Substitutions in a minibinder against a Lactobacillaceae single-stranded DNA-binding protein

An arginine projecting from a helix near the end of the target chain marked the site studied here, alongside several tyrosines, several lysines and a tryptophan. The target was a single-stranded DNA-binding protein from Lactobacillaceae, or possibly one domain of it. All structures and binding effects below were predicted by computation, and none was measured.

Target sequence: MKKNKRTALQKLGTDQRFHFYGEFKKYGFKYTDYYKKHAVPTILLLNIKLLSNDNTIFITDHLWFNLTKGFKQLGLLHVGDKISFNGRVDSYTKGYLRTDKDYDIVRPTKIKLEEQIVRPEWYLEENWKICNCIYDMYFTDYQTRGIMKPYRHY

Starting minibinder, 92 residues: MSEEELGALISKEELDEVAKDLFMFVLSNENPPTPEDIIEFLEDRAEKSKNPRVKALYERLLEIAKKYASKGAREEEVFDRAQALIDRLKRR

Here is the predicted structure of the unmutated complex.
């Protein structure tokens, strides 16, 4: 089976920061412990490209990021919203033996929404409230997949 | 083995063993394993399991992962669909 490897990121090396572009697809959440006591919100960007000297270079079809303050300050994004950011390539191991190497973009900064589009602010600050809000945004999808609201006690 | 037969035979401890194994595999630092990675993982576990109930569970998880990967599901959905089987079995 063909392995998904981000060779375009590999070529950039891990020593410097670059200017990237992506398109908003959706929010999500991921559990950080086996017992599903803690979840953190995430954001999915599609069509990641490098912006360099008036050139755009396709990097990868998608990457997930943590929904940090930098992403939240853009407001409640709509599918297809164009986002730029600076970041550094990092490597990690994957596969069932953890011997395969792949690449992502870490420490995104200078996160900007393209153009002067104004989006409603995130009115929620706490991760648990945001994760529950994200669940509600995509309720039908989560329900059909058998996923429960991450913080049911509230 | 059918899901109903497996649910009648598999212990909670055996379920937890597989659930934890899958979760720890998927719990990556930055990006989760791809659908292809999840399939390869489940193939390896199904092949190497000596306990017939655990082997059967990995085989059913593998069937699910292949089904959704073939539909173009991304890694998070493939994992969620596999996890849903484990969650149903835990409720019995």
């Amino acid at each position: 089976m063909k392995k998904n490897k981000r060779t375009a990121l590999q070529k950039l090396g891990t020593d410097q920061r670059f200017h990237f572009y992506g398109e908003f697809k959706k929010y999500g959440f991921k559990y950080t412990d086996y017992y599903k006591k803690h979840a953190v919100p995430t954001i999915l960007l599609l069509n990641i490209k490098l912006l360099s000297n008036d050139n755009t270079i396709f990097i990868t079809d998608h990457l997930w990021f943590n929904l940090t303050k930098g992403f939240k300050q853009l407001g409640l994004l709509h599918v297809g919203d164009k986002i730029s950011f600076n970041g550094r390539v990092d490597s990690y191991t994957k596969g069932y033996l953890r011997t395969d190497k792949d690449y992502d973009i870490v420490r995104p900064t200078k996160i900007k929404l393209e153009e002067q589009i104004v989006r409603p602010e995130w009115y929620l600050e706490e991760n648990w409230k945001i994760c529950n809000c994200i669940y509600d945004m995509y309720f039908t999808d989560y329900q059909t997949r058998g996923i429960m609201k991450p913080y049911r006690h509230y | 083995m059918s899901e109903e037969e497996l649910g009648a035979l598999i212990s909670k401890e055996e379920l937890d063993e597989v659930a934890k194994d899958l979760f720890m595999f998927v719990l990556s630092n930055e990006n989760p394993p791809t659908p292809e990675d999840i399939i390869e993982f489940l193939e390896d576990r199904a092949e190497k399991s000596k306990n017939p109930r655990v082997k059967a569970l990995y085989e059913r998880l593998l069937e699910i992962a292949k089904k959704y990967a073939s539909k173009g599901a991304r890694e998070e959905e493939v994992f969620d669909r596999a996890q849903a089987l484990i969650d149903r079995l835990k409720r019995r």

Each round altered the binder and was compared with the template, meaning the best design up to that point.

Round 1 put glutamine in place of Asp37, which formed a salt bridge with target Lys94, and tryptophan in place of Arg81, which lay against target Arg145 and hydrogen-bonded to the Thr144 backbone. The variant was predicted to bind far worse. No reliable complex emerged, and the effects of the two substitutions could not be separated.

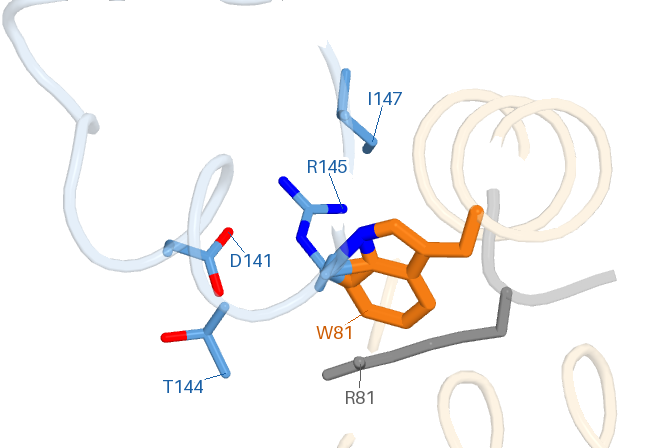
Tryptophan (orange) in place of Arg81 (gray), with target Asp141, Thr144, Arg145 and Ile147 in blue. The close-ups each come from a single predicted structure, whose polar contacts are dashed; the text follows the consensus of the predictions, so the two can differ.

Round 2 tested tryptophan in place of Asn31, a loop residue hydrogen-bonded to target Asp104. This was computed to be highly unfavorable. The binder's position became uncertain, perhaps because the bulky ring could not occupy the space of a small polar amide.

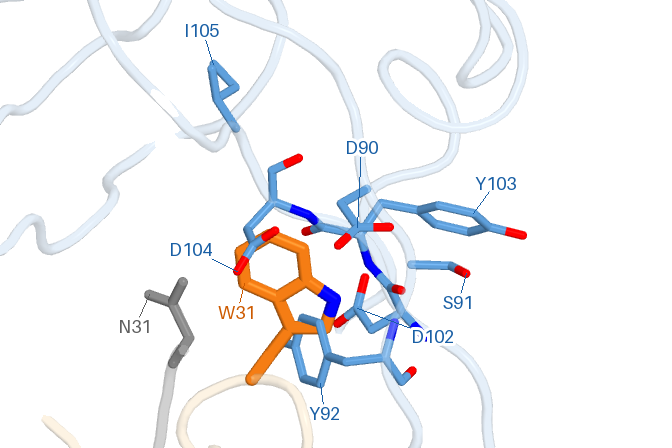
Tryptophan in place of Asn31, near target Asp90, Tyr92 and Asp104.

Round 3 introduced proline in place of Glu30, whose negative charge sat close to that of target Asp104. The modelled interaction became much weaker. There was no dependable pose to inspect, but proline's constraint on the loop backbone may have outweighed any relief from repulsion.

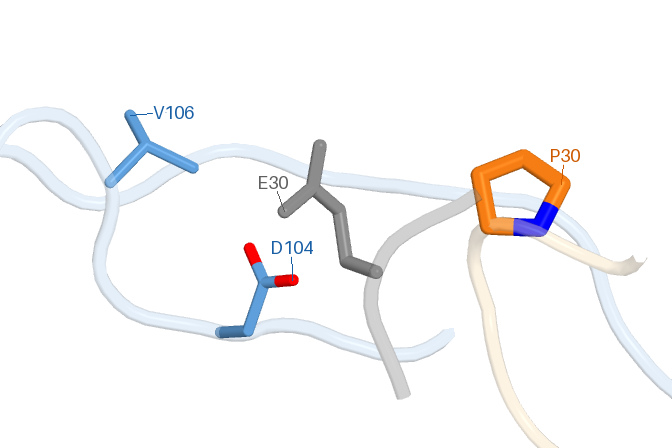
Proline in place of Glu30, with target Asp104 and Val106.

In round 4, glutamate stood in place of Thr34, a loop residue that only grazed target Asn4 and Lys94. The variant was predicted to bind better and became the template. Glu34 rested against target Lys5 and formed a salt bridge with Arg6, suggesting that a longer, acidic side chain suited this basic stretch.

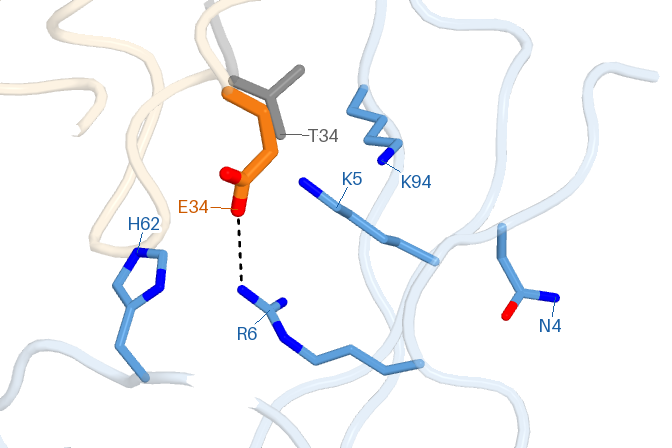
Glutamate in place of Thr34, with target Asn4, Lys5, Arg6 and Lys94.

Round 5 placed leucine in place of Arg81, the partner of target Thr144 and Arg145. It underperformed in silico. Leucine still leaned on Arg145 but could not hydrogen-bond to the Thr144 backbone, so packing alone was probably insufficient here.

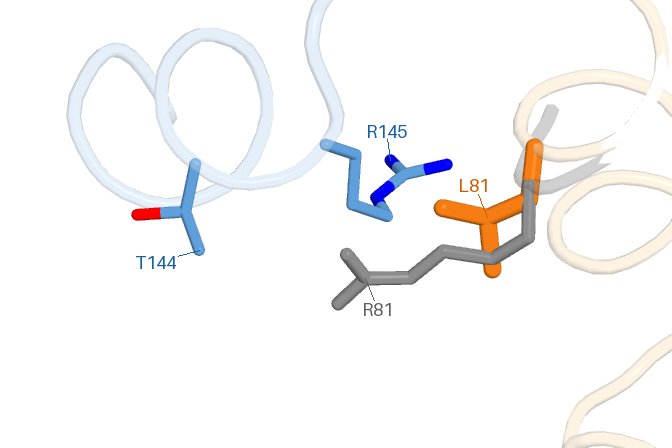
Leucine in place of Arg81, beside target Thr144 and Arg145.

Round 6 examined glutamate in place of Ser28, which hydrogen-bonded to target Arg98 from a loop. The substitution was predicted to be deleterious. Despite its complementary charge, Glu28 scarcely met Arg98, and the short serine presumably offered better geometry.

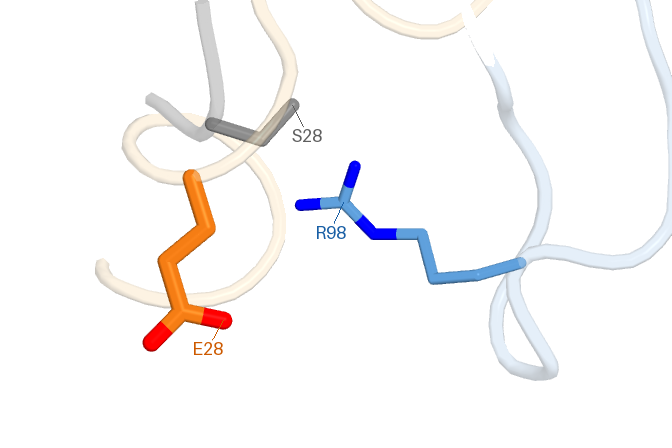
Glutamate in place of Ser28, beside target Arg98.

Round 7 used tryptophan in place of Glu40, a helix 3 residue lying against target Tyr96 and near the like-charged Asp100. The effect was predicted to be about neutral, and the template was retained. Trp40 met target Lys2, while the binder's loop gained hydrogen bonds to target Lys30 and Asn66 and lost the one to Asp104. These changes may have offset each other.

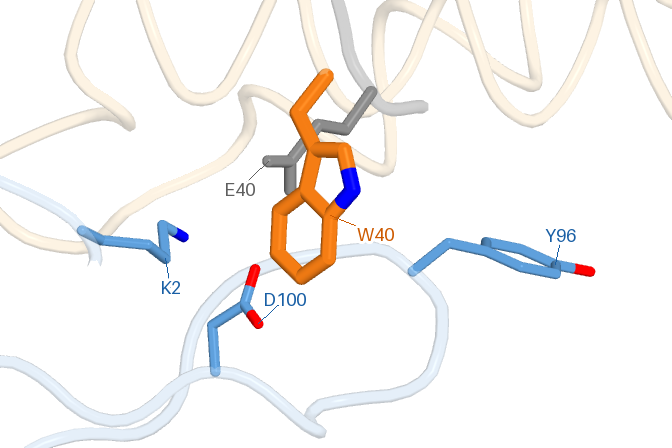
Tryptophan in place of Glu40, with target Lys2, Tyr96 and Asp100.

Round 8 put glycine in place of Arg74, a loop residue that contacted target Leu44 and His62 near the positive charge of Lys25. The modelled interaction weakened. Gly74 made no lasting contact, implying that arginine's packing had been worth more than the repulsion cost.

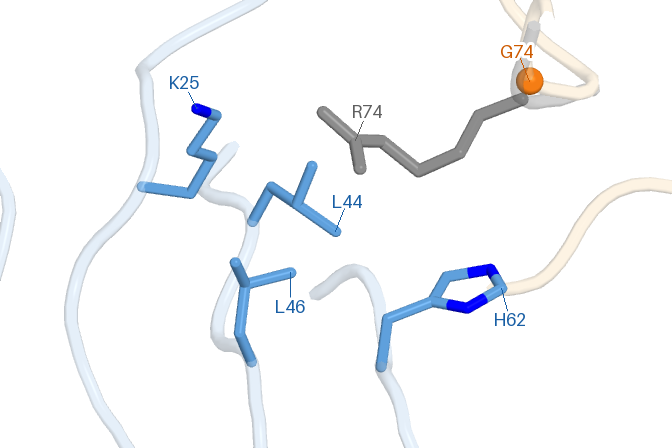
Glycine in place of Arg74, with target Lys25, Leu44 and His62.

Round 9 tested glutamate in place of Asp80, which formed a salt bridge with target Arg145 and packed against both it and Ile147. This was computed to be unfavorable. Glu80 preserved the bridge and the Ile147 contact but not the packing against Arg145, so its extra methylene probably spoiled the fit.

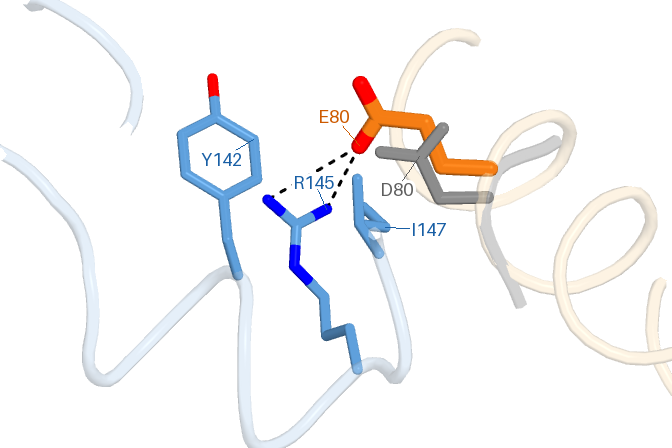
Glutamate in place of Asp80, with target Tyr142, Arg145 and Ile147.

Round 10 introduced aspartate in place of Glu76, a helix 5 residue resting on target Trp64. The variant outperformed the template in silico and replaced it. Asp76 kept that contact and added salt bridges to target Lys26 and Arg145, while binder Ala84 settled against target Gly146. The shorter side chain apparently positioned the same charge better between the basic groups.

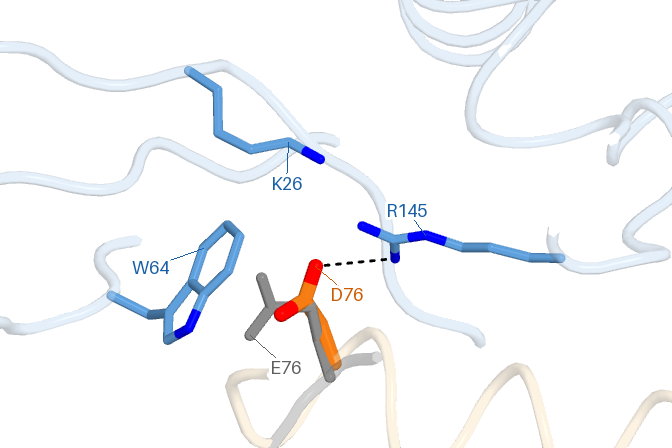
Aspartate in place of Glu76, with target Lys26, Trp64 and Arg145.

Round 11, on a template now carrying Glu34 and Asp76, put glutamine in place of Glu77, which lay against target Arg145. The substitution was predicted to be strongly deleterious. The binder could not be placed reliably. Because the two side chains are similar in size, the negative charge near Arg145 probably mattered, although no salt bridge had been seen.

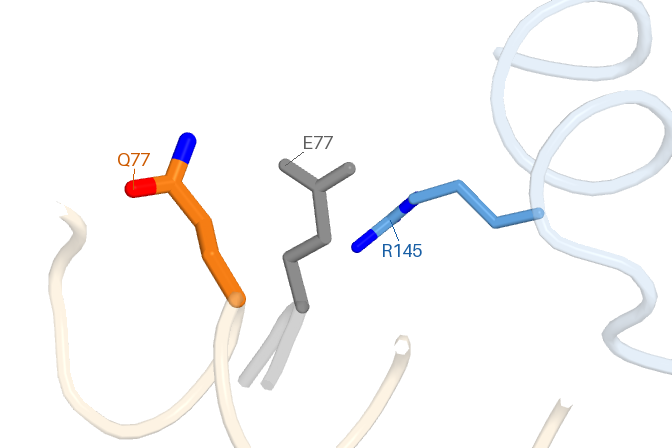
Glutamine in place of Glu77, beside target Arg145.

Round 12 examined aspartate in place of Arg74, still in contact with target Leu44 and His62. The modelled interaction grew far weaker. Asp74 formed a salt bridge with target Lys26 but gave up the packing, and binder Ala84 left target Gly146. As with glycine, losing the long side chain seemed costly.

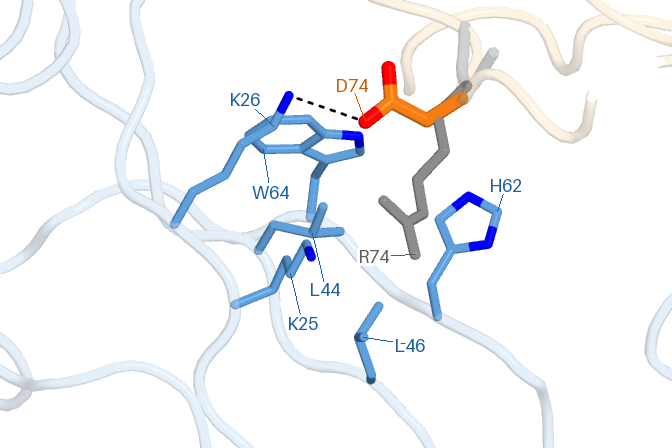
Aspartate in place of Arg74, with target Lys26, Leu44 and His62.

Round 13 combined tyrosine in place of Ala19, which brushed target Tyr34, with lysine in place of Phe23, which nestled among target Tyr31, Asp33, Tyr34 and Lys36. The pair was predicted to bind much worse. No well-defined complex resulted. Lost aromatic packing, crowding by the new tyrosine, or both could have been responsible.

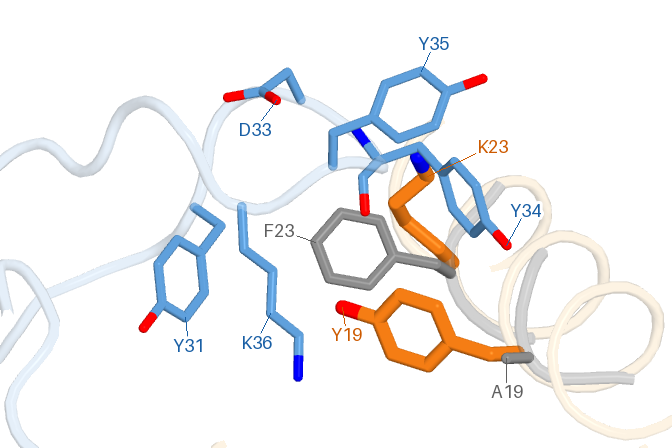
Tyrosine in place of Ala19 and lysine in place of Phe23, with target Tyr31, Asp33, Tyr34 and Lys36.

Round 14 used tyrosine in place of Glu40, which in this template contacted target Lys3 and Tyr96, formed a salt bridge with the lysine and lay near Asp100. It underperformed by a wide margin in silico. Tyr40 kept the packing but lost the bridge. That loss may have contributed, but tryptophan, also uncharged, had been tolerated on an earlier template, so the contacts did not fully explain the result.

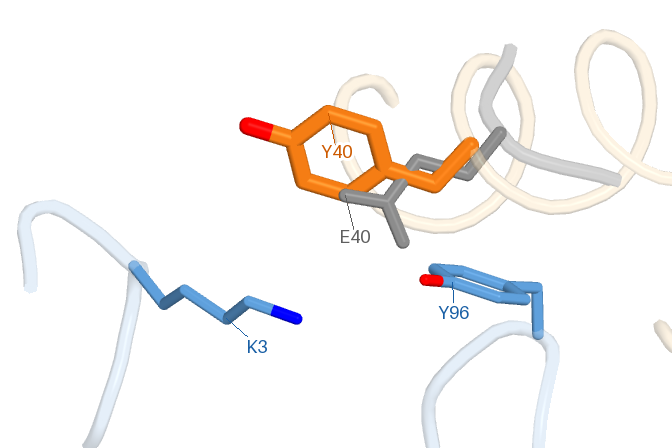
Tyrosine in place of Glu40, with target Lys3 and Tyr96.

Round 15 paired glutamate in place of Ser28, hydrogen-bonded to target Arg98, with arginine in place of Asp80, the partner of target Arg145 and Ile147. The combination was computed to be very unfavorable. Its bound arrangement was unresolved. Arg80 would plausibly repel Arg145, but Glu28 had already been unfavorable alone, so neither could take all the blame.

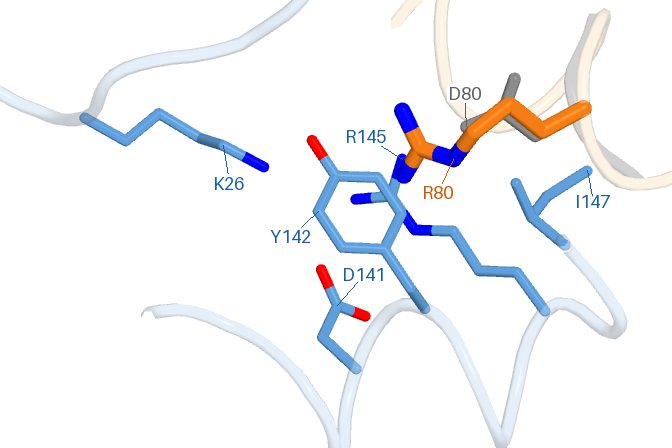
Arginine in place of Asp80, with target Asp141, Arg145 and Ile147.

In round 16, alanine stood in place of Pro32, which made only glancing contact with target Trp64. The variant was predicted to bind worse. Ala32 had no persistent partner. So small a contact change explained little, and proline may instead have helped to hold the loop's shape.

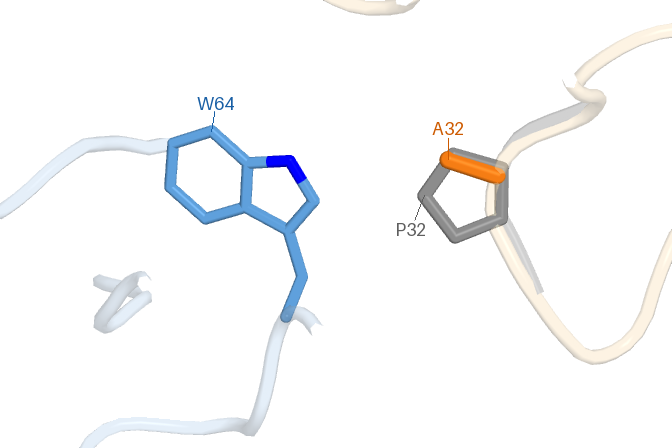
Alanine in place of Pro32, near target Trp64.

Round 17 combined glycine in place of Ala19, at the edge of target Tyr34, with arginine in place of Glu30, now near the like-charged target Asp90. The modelled interaction became stronger, and both substitutions were kept. Gly19 still only skimmed Tyr34, Arg30 lay against target Val106, and binder Asp16 and Lys20 gained hydrogen bonds to target Tyr34 and Tyr35, respectively. Relief of repulsion or a closer fit of helix 2 may have helped, but neither substitution was tested alone.

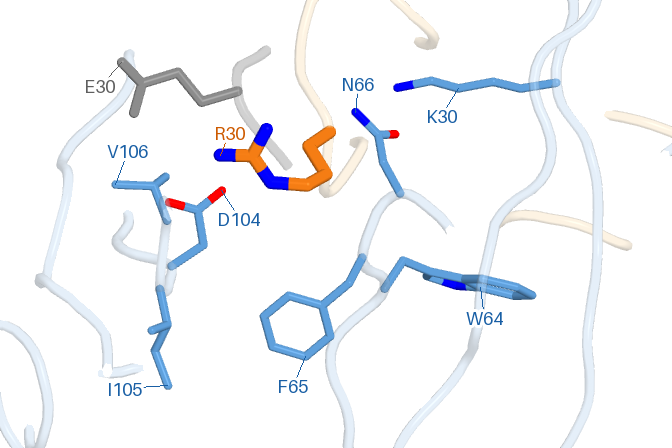
Arginine in place of Glu30, with target Trp64, Asp104 and Val106.

The round 17 design, carrying Gly19, Arg30, Glu34 and Asp76, was the best overall. It was predicted to bind far better than the starting design, and its interface was modelled with confidence.

Final sequence: MSEEELGALISKEELDEVGKDLFMFVLSNRNPPEPEDIIEFLEDRAEKSKNPRVKALYERLLEIAKKYASKGAREDEVFDRAQALIDRLKRR

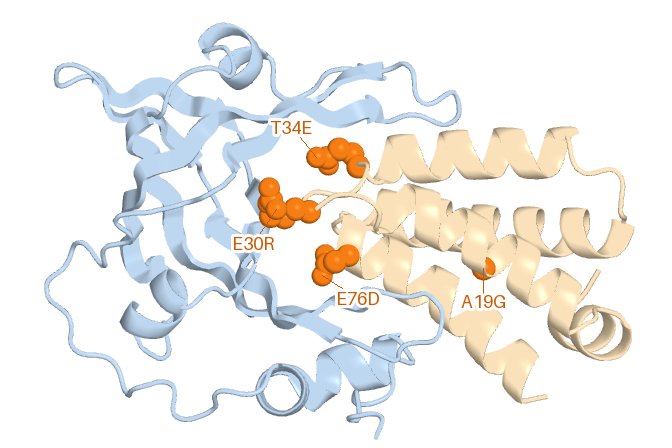
The final complex, with the target in pale blue, the binder in pale orange and side chains differing from the start as orange spheres.

Taken together, the predictions favored precisely sized acids on binder helix 5 around target Arg145: aspartate at positions 76 and 80, and glutamate rather than its amide at 77. Flanking these, they favored arginine at 74, packed against target Leu44, and at 81, reaching the target Thr144 backbone. The binder loop between helices 2 and 3 did best with small hydrogen-bonding residues at 28 and 31 for target Arg98 and Asp104, proline at 32, and glutamate at 34 for target Arg6. Support for aromatic Phe23 against target Tyr31 and Tyr34, for acidic Asp37 opposite target Lys94, and for binder Gly19 and Arg30 came only from paired substitutions.

The models disfavored bulk at binder position 31, proline at 30, tyrosine at 40 despite tolerating tryptophan there, and shortening of Arg74. Charge complementarity alone was a poor guide, as Glu28 and Asp74 showed. A new salt bridge was predicted to be beneficial when it preserved or added to the packing already in place.